# Mutating an antibody against phosphomethylpyrimidine kinase

A phenylalanine near the end of a helix is the landmark of this site on phosphomethylpyrimidine kinase from Gammaproteobacteria. The binder facing it is an antibody Fv. Every structure and outcome described here comes from a model's prediction, and none from an experiment.

Target sequence: MKRINALTIAGTDPSGGAGIQADLKTFSALGAYGCSVITALVAQNTRGVQSVYRIEPDFVAAQLDSVFSDVPNRYH

Starting design: VH: QVQLQESGPGLVKPSQTLSLTCTVSGGSISDAGYAWSWIRQPPGKGLEWIGVIRVLDITFYSPSLKSRVSISWDTSKNQFSLKLSSVTPADTAVYYCARTNLLRGRSAFDYWGQGTMVTVSS VL: QSALTQPPSVSGTPGQSVTISCAGANNNGINWNLVSWYQQLPGTAPKLMIYKVSNRPSGIPDRFSGSKSGNTASLTISGLQAEDEADYYCASRTRTRYGVFGTGTKLTVL

The two are predicted to dock like this:
């Protein structure tokens, strides 16, 4: 399998079953180099969501810029 | 090859809303490595950046225009649009749409539309 | 007013070099690592000539070069040709992520 770069843009799930956590696990299982941009910090477990801290658009843009600033063109 | 084309009325009356659309071909407007900008140039004057839209509907607007400007997109039509409210003759300009390339740490307008002249006059 | 100031005009003769400056005040919020330069021929849309200070897109002659020092970026055109007569703009982005164009420079080839 040819290695590819992958980007997930989503909220977190500290339980690991969804969000960027699940996406990064999937990218690794498929042999991709996974990156993430976090849109919200979510306090949740397998029983549900307890609270959400949304990331301001300016900081989401900052994360995107950091991911795309890498000198090699490594993302799709 | 990516191409951009502005469309909309060439004449707008004062106090009305200027509305322009940019149609993008040869590439997807929803690609996260790019952003989509509006830039204007009054006759005989320099370029003025208006604003930009990118993934997740993230927008940034020039501070001088922020109270009057809205940029939106329709990814199913591969289009993005400018609305500028309460126009005056000072808003008379050629309006350009442009792609902002953000890959490899860039921030540069690598593709431009031809521009469309908008005159604000009674 | 623009945070990026350029001379209103510069001139040169064919074969010579000219330099166009793009200057800002101290601590003006400009990201000097992101400076780009645009050529605008009469009646046409601007064309990207330089990005990230000194990089040329494919198809741009190497007689166009860019640099920066302190709060100033520069575009240098060597081997000046008649078709280089145009308006030139620098641009960058602020820390608050909005774009800024320089005031523009008319280059005349004598």
């Amino acid at each position: 399998m040819k290695r590819i770069n992958a980007l997930t843009i989503a909220g977190t799930d500290p339980s690991g079953g969804a969000g960027i956590q699940a996406d990064l696990k999937t990218f690794s299982a498929l042999g991709a180099y996974g990156c993430s941009v976090i849109t919200a910090l979510v306090a949740q477990n397998t029983r549900g969501v307890q609270s959400v801290y949304r990331i301001e658009p300016d900081f989401v843009a900052a994360q995107l810029d950091s991911v795309f600033s890498d000198v090699p063109n490594r993302y799709h | 090859q990516v191409q951009l084309q502005e469309s909309g009325p060439g004449l707008v009356k004062p106090s009305q809303t200027l509305s322009l659309t940019c149609t993008v071909s040869g590439g997807s407007i929803s690609d996260a490595g790019y952003a989509w900008s509006w830039i204007r140039q009054p006759p005989g004057k320099g370029l003025e950046w208006i604003g930009v839209i990118r993934v997740l509907d993230i927008t940034f607007y020039s501070p001088s225009l922020k109270s009057r400007v809205s940029i939106s997109w329709d990814t199913s039509k591969n289009q993005f649009s400018l609305k500028l409210s309460s126009v005056t003759p000072a808003d008379t300009a050629v309006y350009y749409c442009a792609r902002t390339n953000l890959l490899r740490g860039r921030s540069a307008f690598d593709y431009w539309g031809q521009g469309t002249m908008v005159t604000v006059s009674s | 007013q623009s945070a990026l100031t350029q001379p209103p005009s510069v001139s040169g003769t064919p074969g010579q070099s000219v330099t166009i400056s793009c200057a800002g005040a101290n601590n003006n919020g400009i990201n000097w690592n992101l400076v780009s330069w645009y050529q605008q021929l009469p009646g046409t849309a601007p064309k990207l000539m330089i990005y990230k200070v000194s990089n040329r897109p494919s198809g741009i002659p190497d007689r166009f070069s860019g640099s920066k020092s302190g709060n100033t970026a520069s575009l240098t055109i060597s081997g000046l040709q008649a078709e280089d007569e145009a308006d030139y703009y620098c641009a960058s982005r602020t820390r608050t992520r909005y774009g800024v164009f320089g005031t523009g420079t008319k280059l005349t080839v004598l």

Binder residues carry HC (heavy chain) or LC (light chain), and unprefixed residues belong to the target. Numbering runs sequentially along each chain. Each variant is built on, and compared with, the best design so far, called the template.

At the start, HC Ala32 and HC Leu103 rest against Phe68, while HC Arg104 and HC Gly105 form backbone hydrogen bonds with it. Further back along the helix, Asp65 makes salt bridges with HC Arg54, LC Arg93 and LC Arg97. CDR-H2 adds nonpolar packing on the helix, and its HC Leu56 reaches Ile9 on a strand.

## 1. HC R106M

The HC R106M variant, modelled with the target, is seemingly a weaker binder. HC Arg106, in CDR-H3, has no consistent partner, yet with a neutral methionine there the antibody cannot be placed reliably. The contacts do not explain this, and the template stays.

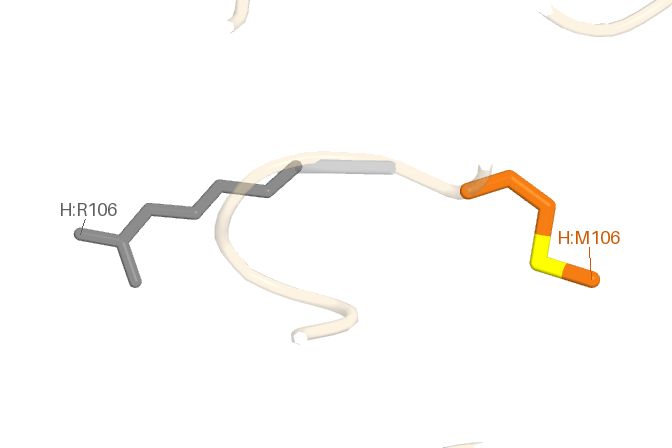
HC R106M overlaid on the template's pose, with the old side chain gray and the new one orange; target residues, blue in close-ups, are too distant to appear. These views use one predicted model apiece and draw its polar contacts as dashes; the text goes by what most predictions agree on, which may be fewer bonds.

## 2. HC R54L

If HC R54L is made, predicted binding is likely to be comparable. HC Arg54, in CDR-H2, lies against Leu64 and pairs with Asp65, whereas leucine only grazes Leu64 and has no charge to offer. HC Ile58 gains Pro57 as LC Arg97 leaves Ala62. This salt bridge appears dispensable here, perhaps because the LC arginines still serve Asp65. The mutation is not kept.

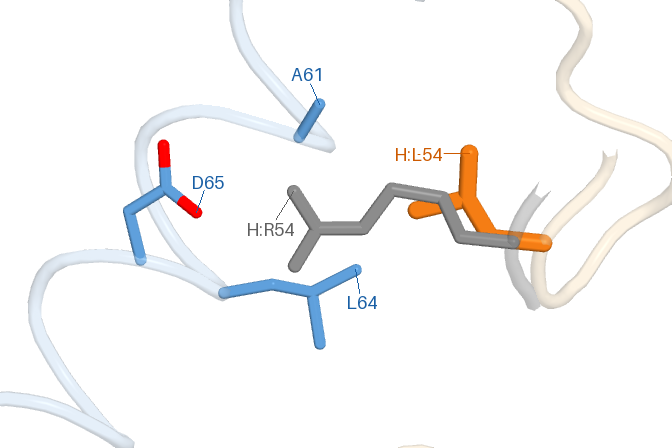
HC R54L beside target Ala61, Leu64 and Asp65.

## 3. HC L102T

The computed interface for HC L102T is about as good as the template's. HC Leu102, in CDR-H3, only brushes Phe68, and the smaller, polar threonine brushes Asp65 and Phe68. Elsewhere, HC Val55 settles against Leu64. The leucine probably has little packing to lose, and the template is unchanged.

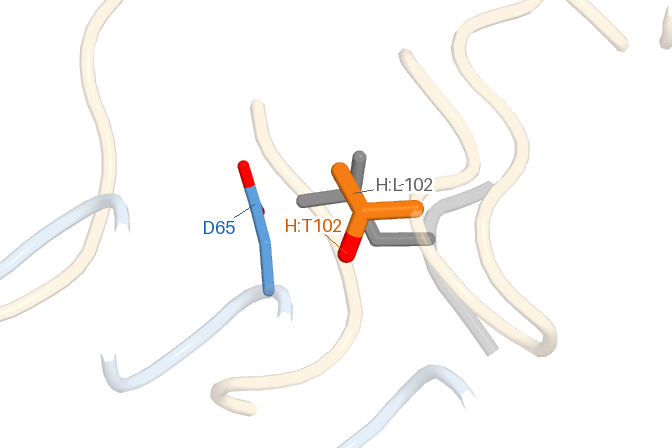
HC L102T near target Asp65.

## 4. HC I58Q, HC R104N and LC R97M

The variant with HC I58Q, HC R104N and LC R97M is modelled as a weaker binder. In the template, HC Ile58 covers Val60, HC Arg104 bonds to the Phe68 backbone, and LC Arg97 lies across Ala61 and Ala62 while pairing with Asp65. The variant has no dependable pose. Making a nonpolar contact polar or removing a paired charge could each hurt, but the effects cannot be separated. None is carried forward.

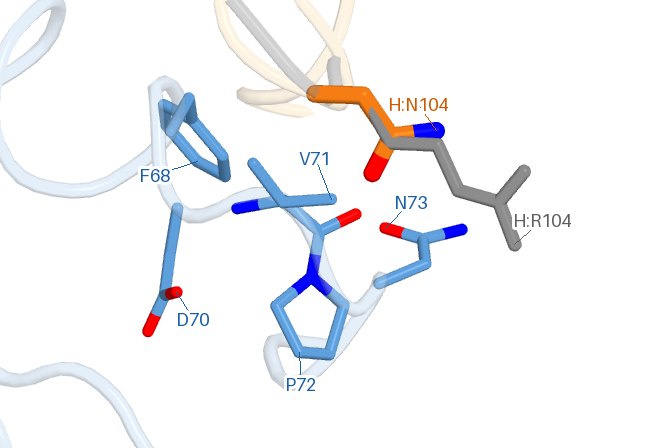
HC R104N overlaid on the template's pose, near target Phe68 and Asp70 through Asn73.

## 5. HC I58Y, HC L102E and LC R97D

If HC I58Y, HC L102E and LC R97D are made, binding is expected to be poorer. The model finds no trustworthy placement, so only the old contacts can guide us. Aspartate replaces a positive partner of Asp65, glutamate adds another acid near Phe68, and a bulky tyrosine replaces the isoleucine on Val60. Repulsion and crowding are both plausible, and the template stands.

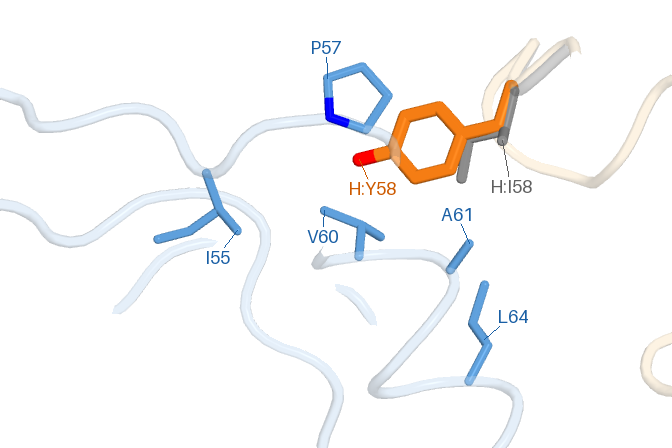
HC I58Y overlaid on the template's pose, with target Pro57, Val60, Ala61 and Leu64.

## 6. HC R54I, LC R93E and LC R97W

The predicted interface for HC R54I, LC R93E and LC R97W is likely worse than the template's. Each replaced arginine pairs with Asp65, and the variant has no well-defined pose. Variant 2 tolerates losing the HC partner alone, but removing them all while adding a glutamate may leave Asp65 facing an unfavorable charge. These mutations are dropped.

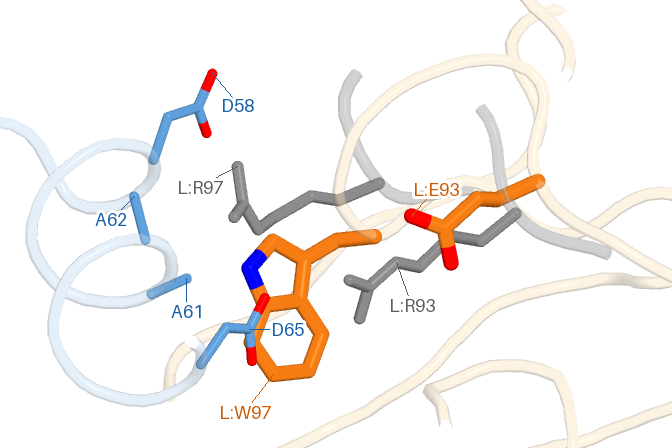
LC R97W and LC R93E overlaid on the template's pose, by target Asp58, Ala61, Ala62 and Asp65.

## 7. HC T100I and HC R104G

The variant with HC T100I and HC R104G, modelled in the complex, is seemingly a stronger binder. HC position 100 makes no lasting target contact before or after. HC Gly104 keeps the hydrogen bond to Phe68, which runs between backbones and so needs no side chain.

Contacts also shift away from CDR-H3. HC Ile58 gains Pro57 and Ala61, LC Arg95 pairs with Asp58, and LC Arg97 lets go of Ala61, Ala62 and Asp65. Glycine's backbone freedom or isoleucine's packing within the antibody may reseat the loop, though neither is tested alone. This becomes the template.

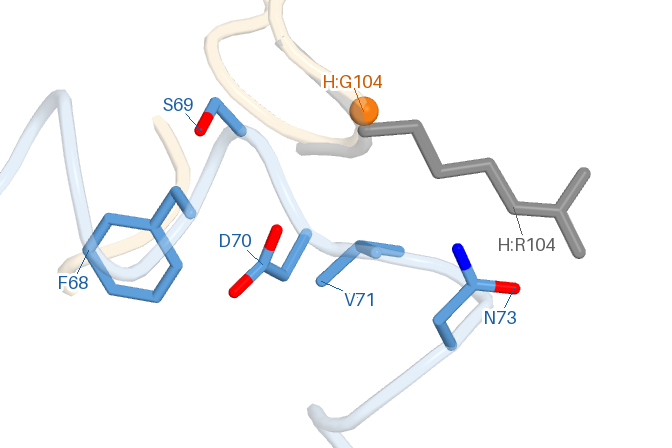
HC R104G with target Phe68 through Val71, and Asn73.

## 8. HC G33A, HC L102A and LC R95P

If HC G33A, HC L102A and LC R95P are made, binding is predicted to be better. In CDR-H1, the methyl group of HC Ala33 turns a glancing contact with Phe68 into packing. HC Ala102 stays in light contact with Asp65 and Phe68 and now skims Ser69. In CDR-L3, LC Pro95 gives up the arginine's packing and salt bridge with Asp58, and HC Ile58 also leaves Ala61.

Meanwhile CDR-H3 engages the target loop beyond the helix: HC Gly104 adds a backbone bond to Val71, and HC Arg106 bonds to the Pro72 backbone. The gains presumably outweigh the losses, but no single mutation can take the credit. All three enter the template.

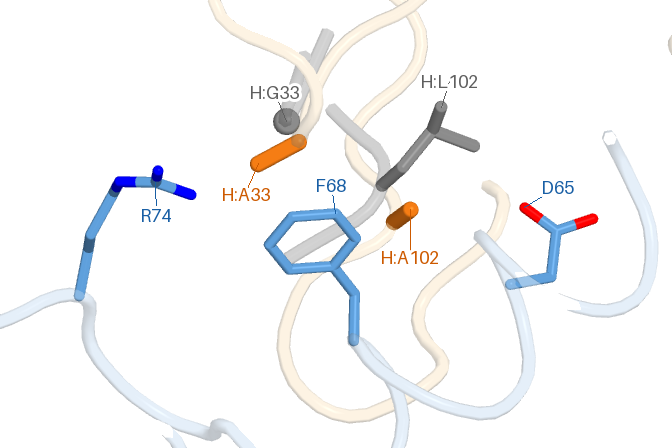
HC L102A and HC G33A with target Asp65, Phe68 and Arg74.

## 9. HC D31P

The modelled interface for HC D31P is roughly equal to the template's. HC Asp31, in CDR-H1, forms a salt bridge with Arg74, while proline finds no regular partner. HC Leu103 and HC Gly104 also lose Val71, and HC Arg106 loses Pro72. The contacts do not show why these losses cost so little. The aspartate stays.

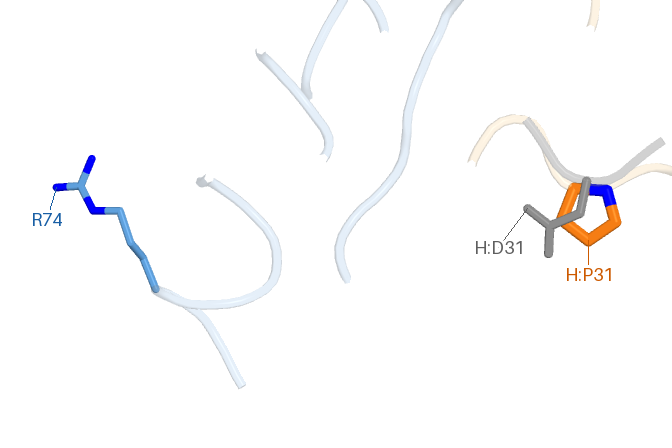
HC D31P beside target Arg74.

## 10. HC I58V and HC L103K

The variant with HC I58V and HC L103K is modelled as a far weaker binder. The shorter HC Val58 holds Pro57 but no longer reaches Val60. HC Leu103 nestles against Phe68 and Val71, whereas lysine scarcely meets Phe68, and the CDR-H3 hydrogen bonds to Val71 and Pro72 disappear. A charged amine probably suits this nonpolar patch poorly, although the valine may share the blame. Neither is kept.

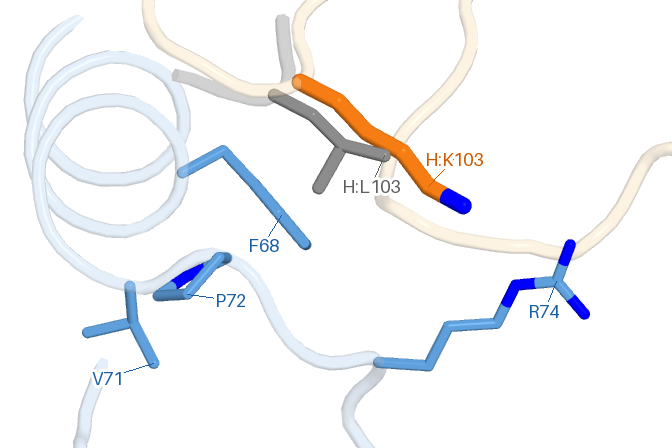
HC L103K with target Phe68, Val71, Pro72 and Arg74.

## 11. HC R54K

If HC R54K is made, predicted binding is likely to be much poorer. HC Arg54 contacts Leu64 and Asp65, and with lysine no reliable pose emerges. Lysine keeps the charge but lacks arginine's flat guanidinium group. That cannot be the whole explanation, since leucine also lacks it and is tolerated in variant 2. The present template may depend more on this arginine, with LC Arg97 having left Asp65, or lysine may fit badly in its own way. Arginine remains.

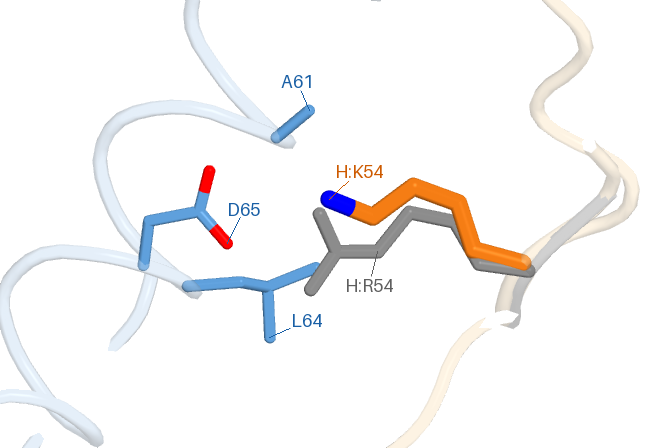
HC R54K overlaid on the template's pose, with target Ala61, Leu64 and Asp65.

## 12. HC A32I, HC A33E and HC F60Y

The computed interface for HC A32I, HC A33E and HC F60Y is likely worse than the template's. Both CDR-H1 positions keep Phe68, with HC Ile32 adding Leu7 and HC Glu33 adding a salt bridge to Arg74. HC Tyr60 trades packing on Asp58 and Ala61 for a hydrogen bond to Asp58.

HC Ile58 shifts from Pro57 to Ala61, and HC Ala102 closes on Phe68, but HC Leu103 loses its packing with Phe68 and Val71. The new contacts may not repay the nonpolar packing they displace. The template is retained.

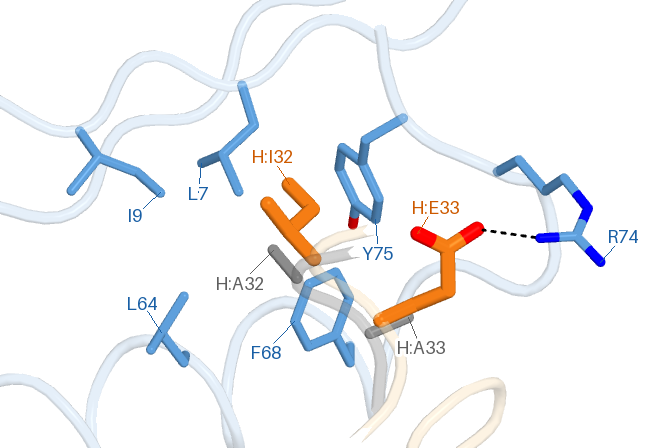
HC A32I and HC A33E among target residues including Leu7, Phe68 and Arg74.

## 13. HC R106K and LC Y98I

The variant with HC R106K and LC Y98I, as modelled, is seemingly a weaker binder. Lysine does not reproduce the bond to Pro72, and LC Ile98, in CDR-L3, loses the tyrosine's faint contacts with Ala61 and Asp65. Pro57 passes from HC Ile58 to HC Phe60, and LC Arg97 gains Asp58, while HC Leu103 and HC Gly104 release Val71. Variant 9 tolerates similar losses at the target loop, so the cause is uncertain. Both mutations are set aside.

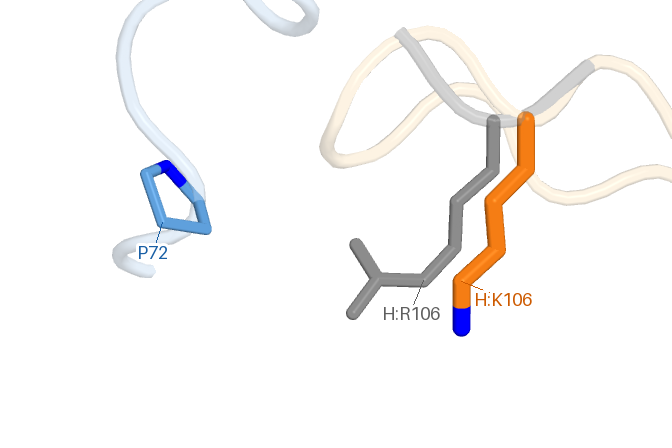
HC R106K near target Pro72.

## 14. HC G104T and HC G105Y

If HC G104T and HC G105Y are made, binding is expected to be far poorer. HC Gly104 bonds to the backbones of Phe68 and Val71, and HC Gly105 skims Phe68 and Ser69. Neither replacement holds a target contact, and HC Arg106 loses Pro72. Added side chains probably obstruct the close approach or change the turn that the glycines allow. Both glycines stay.

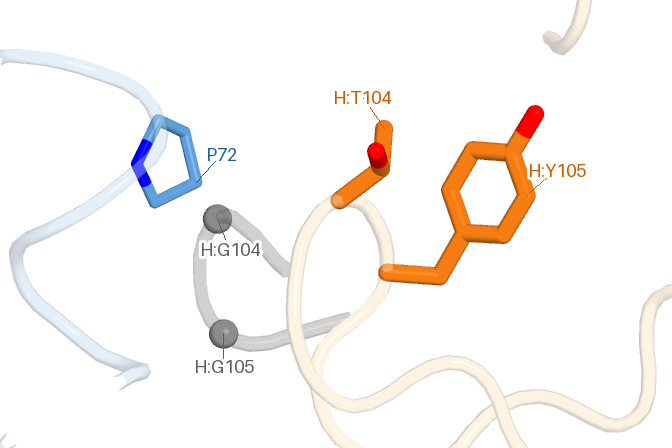
HC G104T and HC G105Y near target Pro72, with the template overlaid on the variant's pose.

## 15. HC D31P and HC F60L

The predicted interface for HC D31P with HC F60L is much worse than the template's. Proline again removes the Arg74 salt bridge. In CDR-H2, the ring of HC Phe60 lies on Asp58 and Ala61, while leucine only just reaches Asp58. Because HC D31P alone changes little on this same template, the result points to the lost ring, alone or in combination with the proline. Neither is adopted.

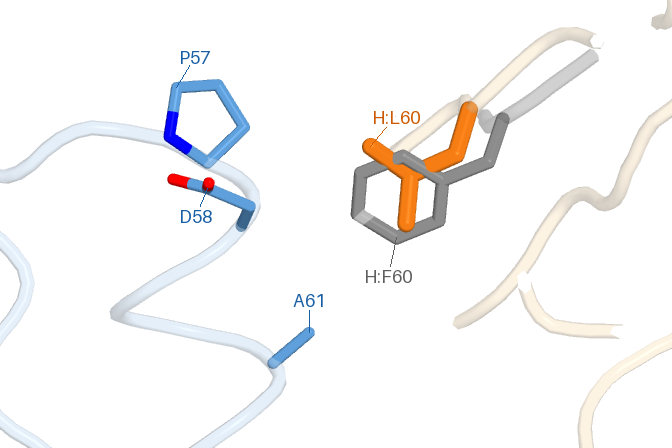
HC F60L with target Pro57, Asp58 and Ala61.

## 16. HC R106M

The HC R106M variant, modelled on the current template, is seemingly a stronger binder. Methionine gives up the hydrogen bond to Pro72 and only grazes Asn73, so the contacts do not account for the gain. The same mutation fares worse in variant 1, and the intervening CDR-H3 changes may have altered its surroundings. It now joins the template.

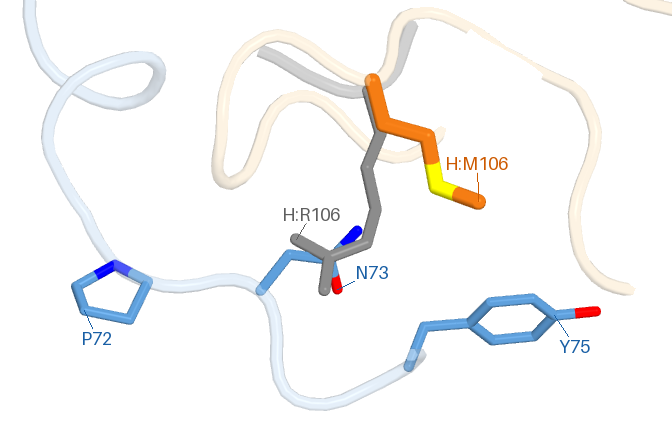
HC R106M with target Pro72, Asn73 and Tyr75.

## 17. HC A102I and HC G104Y

If HC A102I and HC G104Y are made, computed binding is likely to be far poorer. HC Ala102 lightly touches Asp65, Phe68 and Ser69, and HC Gly104 bonds to the target backbone. With both enlarged, the model cannot settle on a pose. Crowding is a reasonable inference, and the template keeps its small residues.

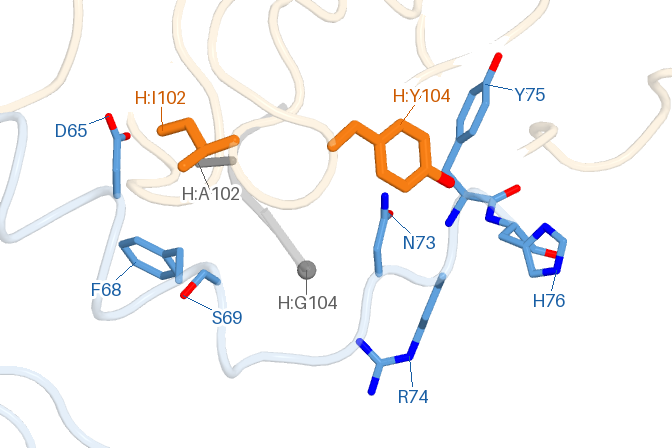
HC G104Y and HC A102I overlaid on the template's pose, with target Asp65, Phe68, Ser69 and Asn73 through His76.

## 18. HC N101P, HC G104I and LC R56T

The modelled interface for HC N101P, HC G104I and LC R56T is far worse than the template's. HC Asn101 only brushes Asn73, and LC Arg56, in CDR-L2, has no consistent partner. The variant lacks a reliable pose. Replacing the backbone-bonding HC Gly104 is a natural suspect, but proline could also distort CDR-H3. None is kept.

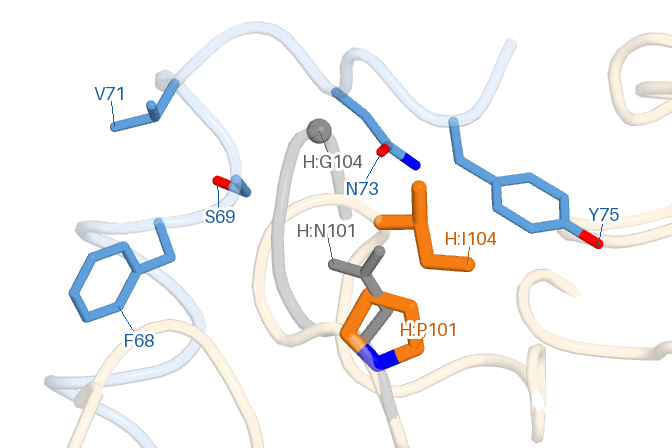
HC G104I and HC N101P overlaid on the template's pose, with target Phe68, Ser69, Val71, Asn73 and Tyr75.

## The best design

Variant 16 is the best overall and is predicted to bind far better than the start. It carries HC G33A, HC T100I, HC L102A, HC R104G, HC R106M and LC R95P, and its interface is modelled with confidence.

Final design: VH: QVQLQESGPGLVKPSQTLSLTCTVSGGSISDAAYAWSWIRQPPGKGLEWIGVIRVLDITFYSPSLKSRVSISWDTSKNQFSLKLSSVTPADTAVYYCARINALGGMSAFDYWGQGTMVTVSS VL: QSALTQPPSVSGTPGQSVTISCAGANNNGINWNLVSWYQQLPGTAPKLMIYKVSNRPSGIPDRFSGSKSGNTASLTISGLQAEDEADYYCASRTPTRYGVFGTGTKLTVL

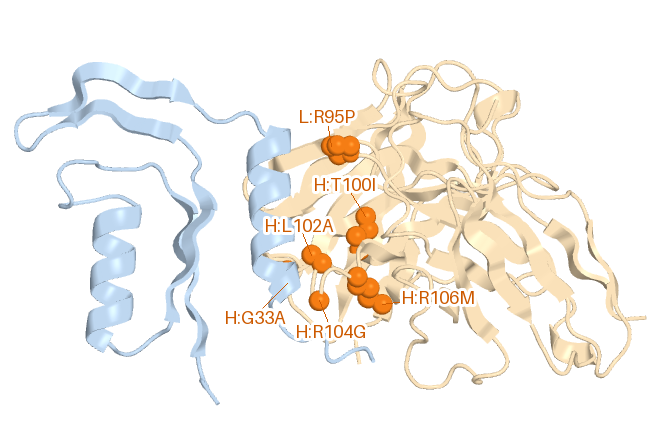
The whole final complex, with the target pale blue, the binder pale orange and the side chains that differ from the start as orange spheres.

## What this target wants

The predictions favor nonpolar side chains around Phe68: alanines at HC positions 32 and 33, and HC Leu103, which also meets Val71 and Asn73. Beside them they favor a compact CDR-H3, with HC Ala102, HC Gly104 and HC Gly105, that can bond backbone to backbone with Phe68 and Val71. Methionine is preferred at HC position 106 in this remodelled design, though not in the starting one.

Along the helix, the favored surface is again nonpolar, with HC Val55 on Leu64, HC Ile58 on Pro57 and Val60, and the aromatic HC Phe60 on Asp58 and Ala61. HC Leu56 covers nearby Ile9, while HC Arg54 and LC Arg93 answer the charge of Asp65.

The predictions disfavor lysine at HC position 54. On the less direct evidence of combined mutations, they also argue against stripping Asp65 of its positive partners, charging HC position 103, replacing the ring at HC position 60 with leucine, and putting branched or aromatic side chains in place of the CDR-H3 glycines.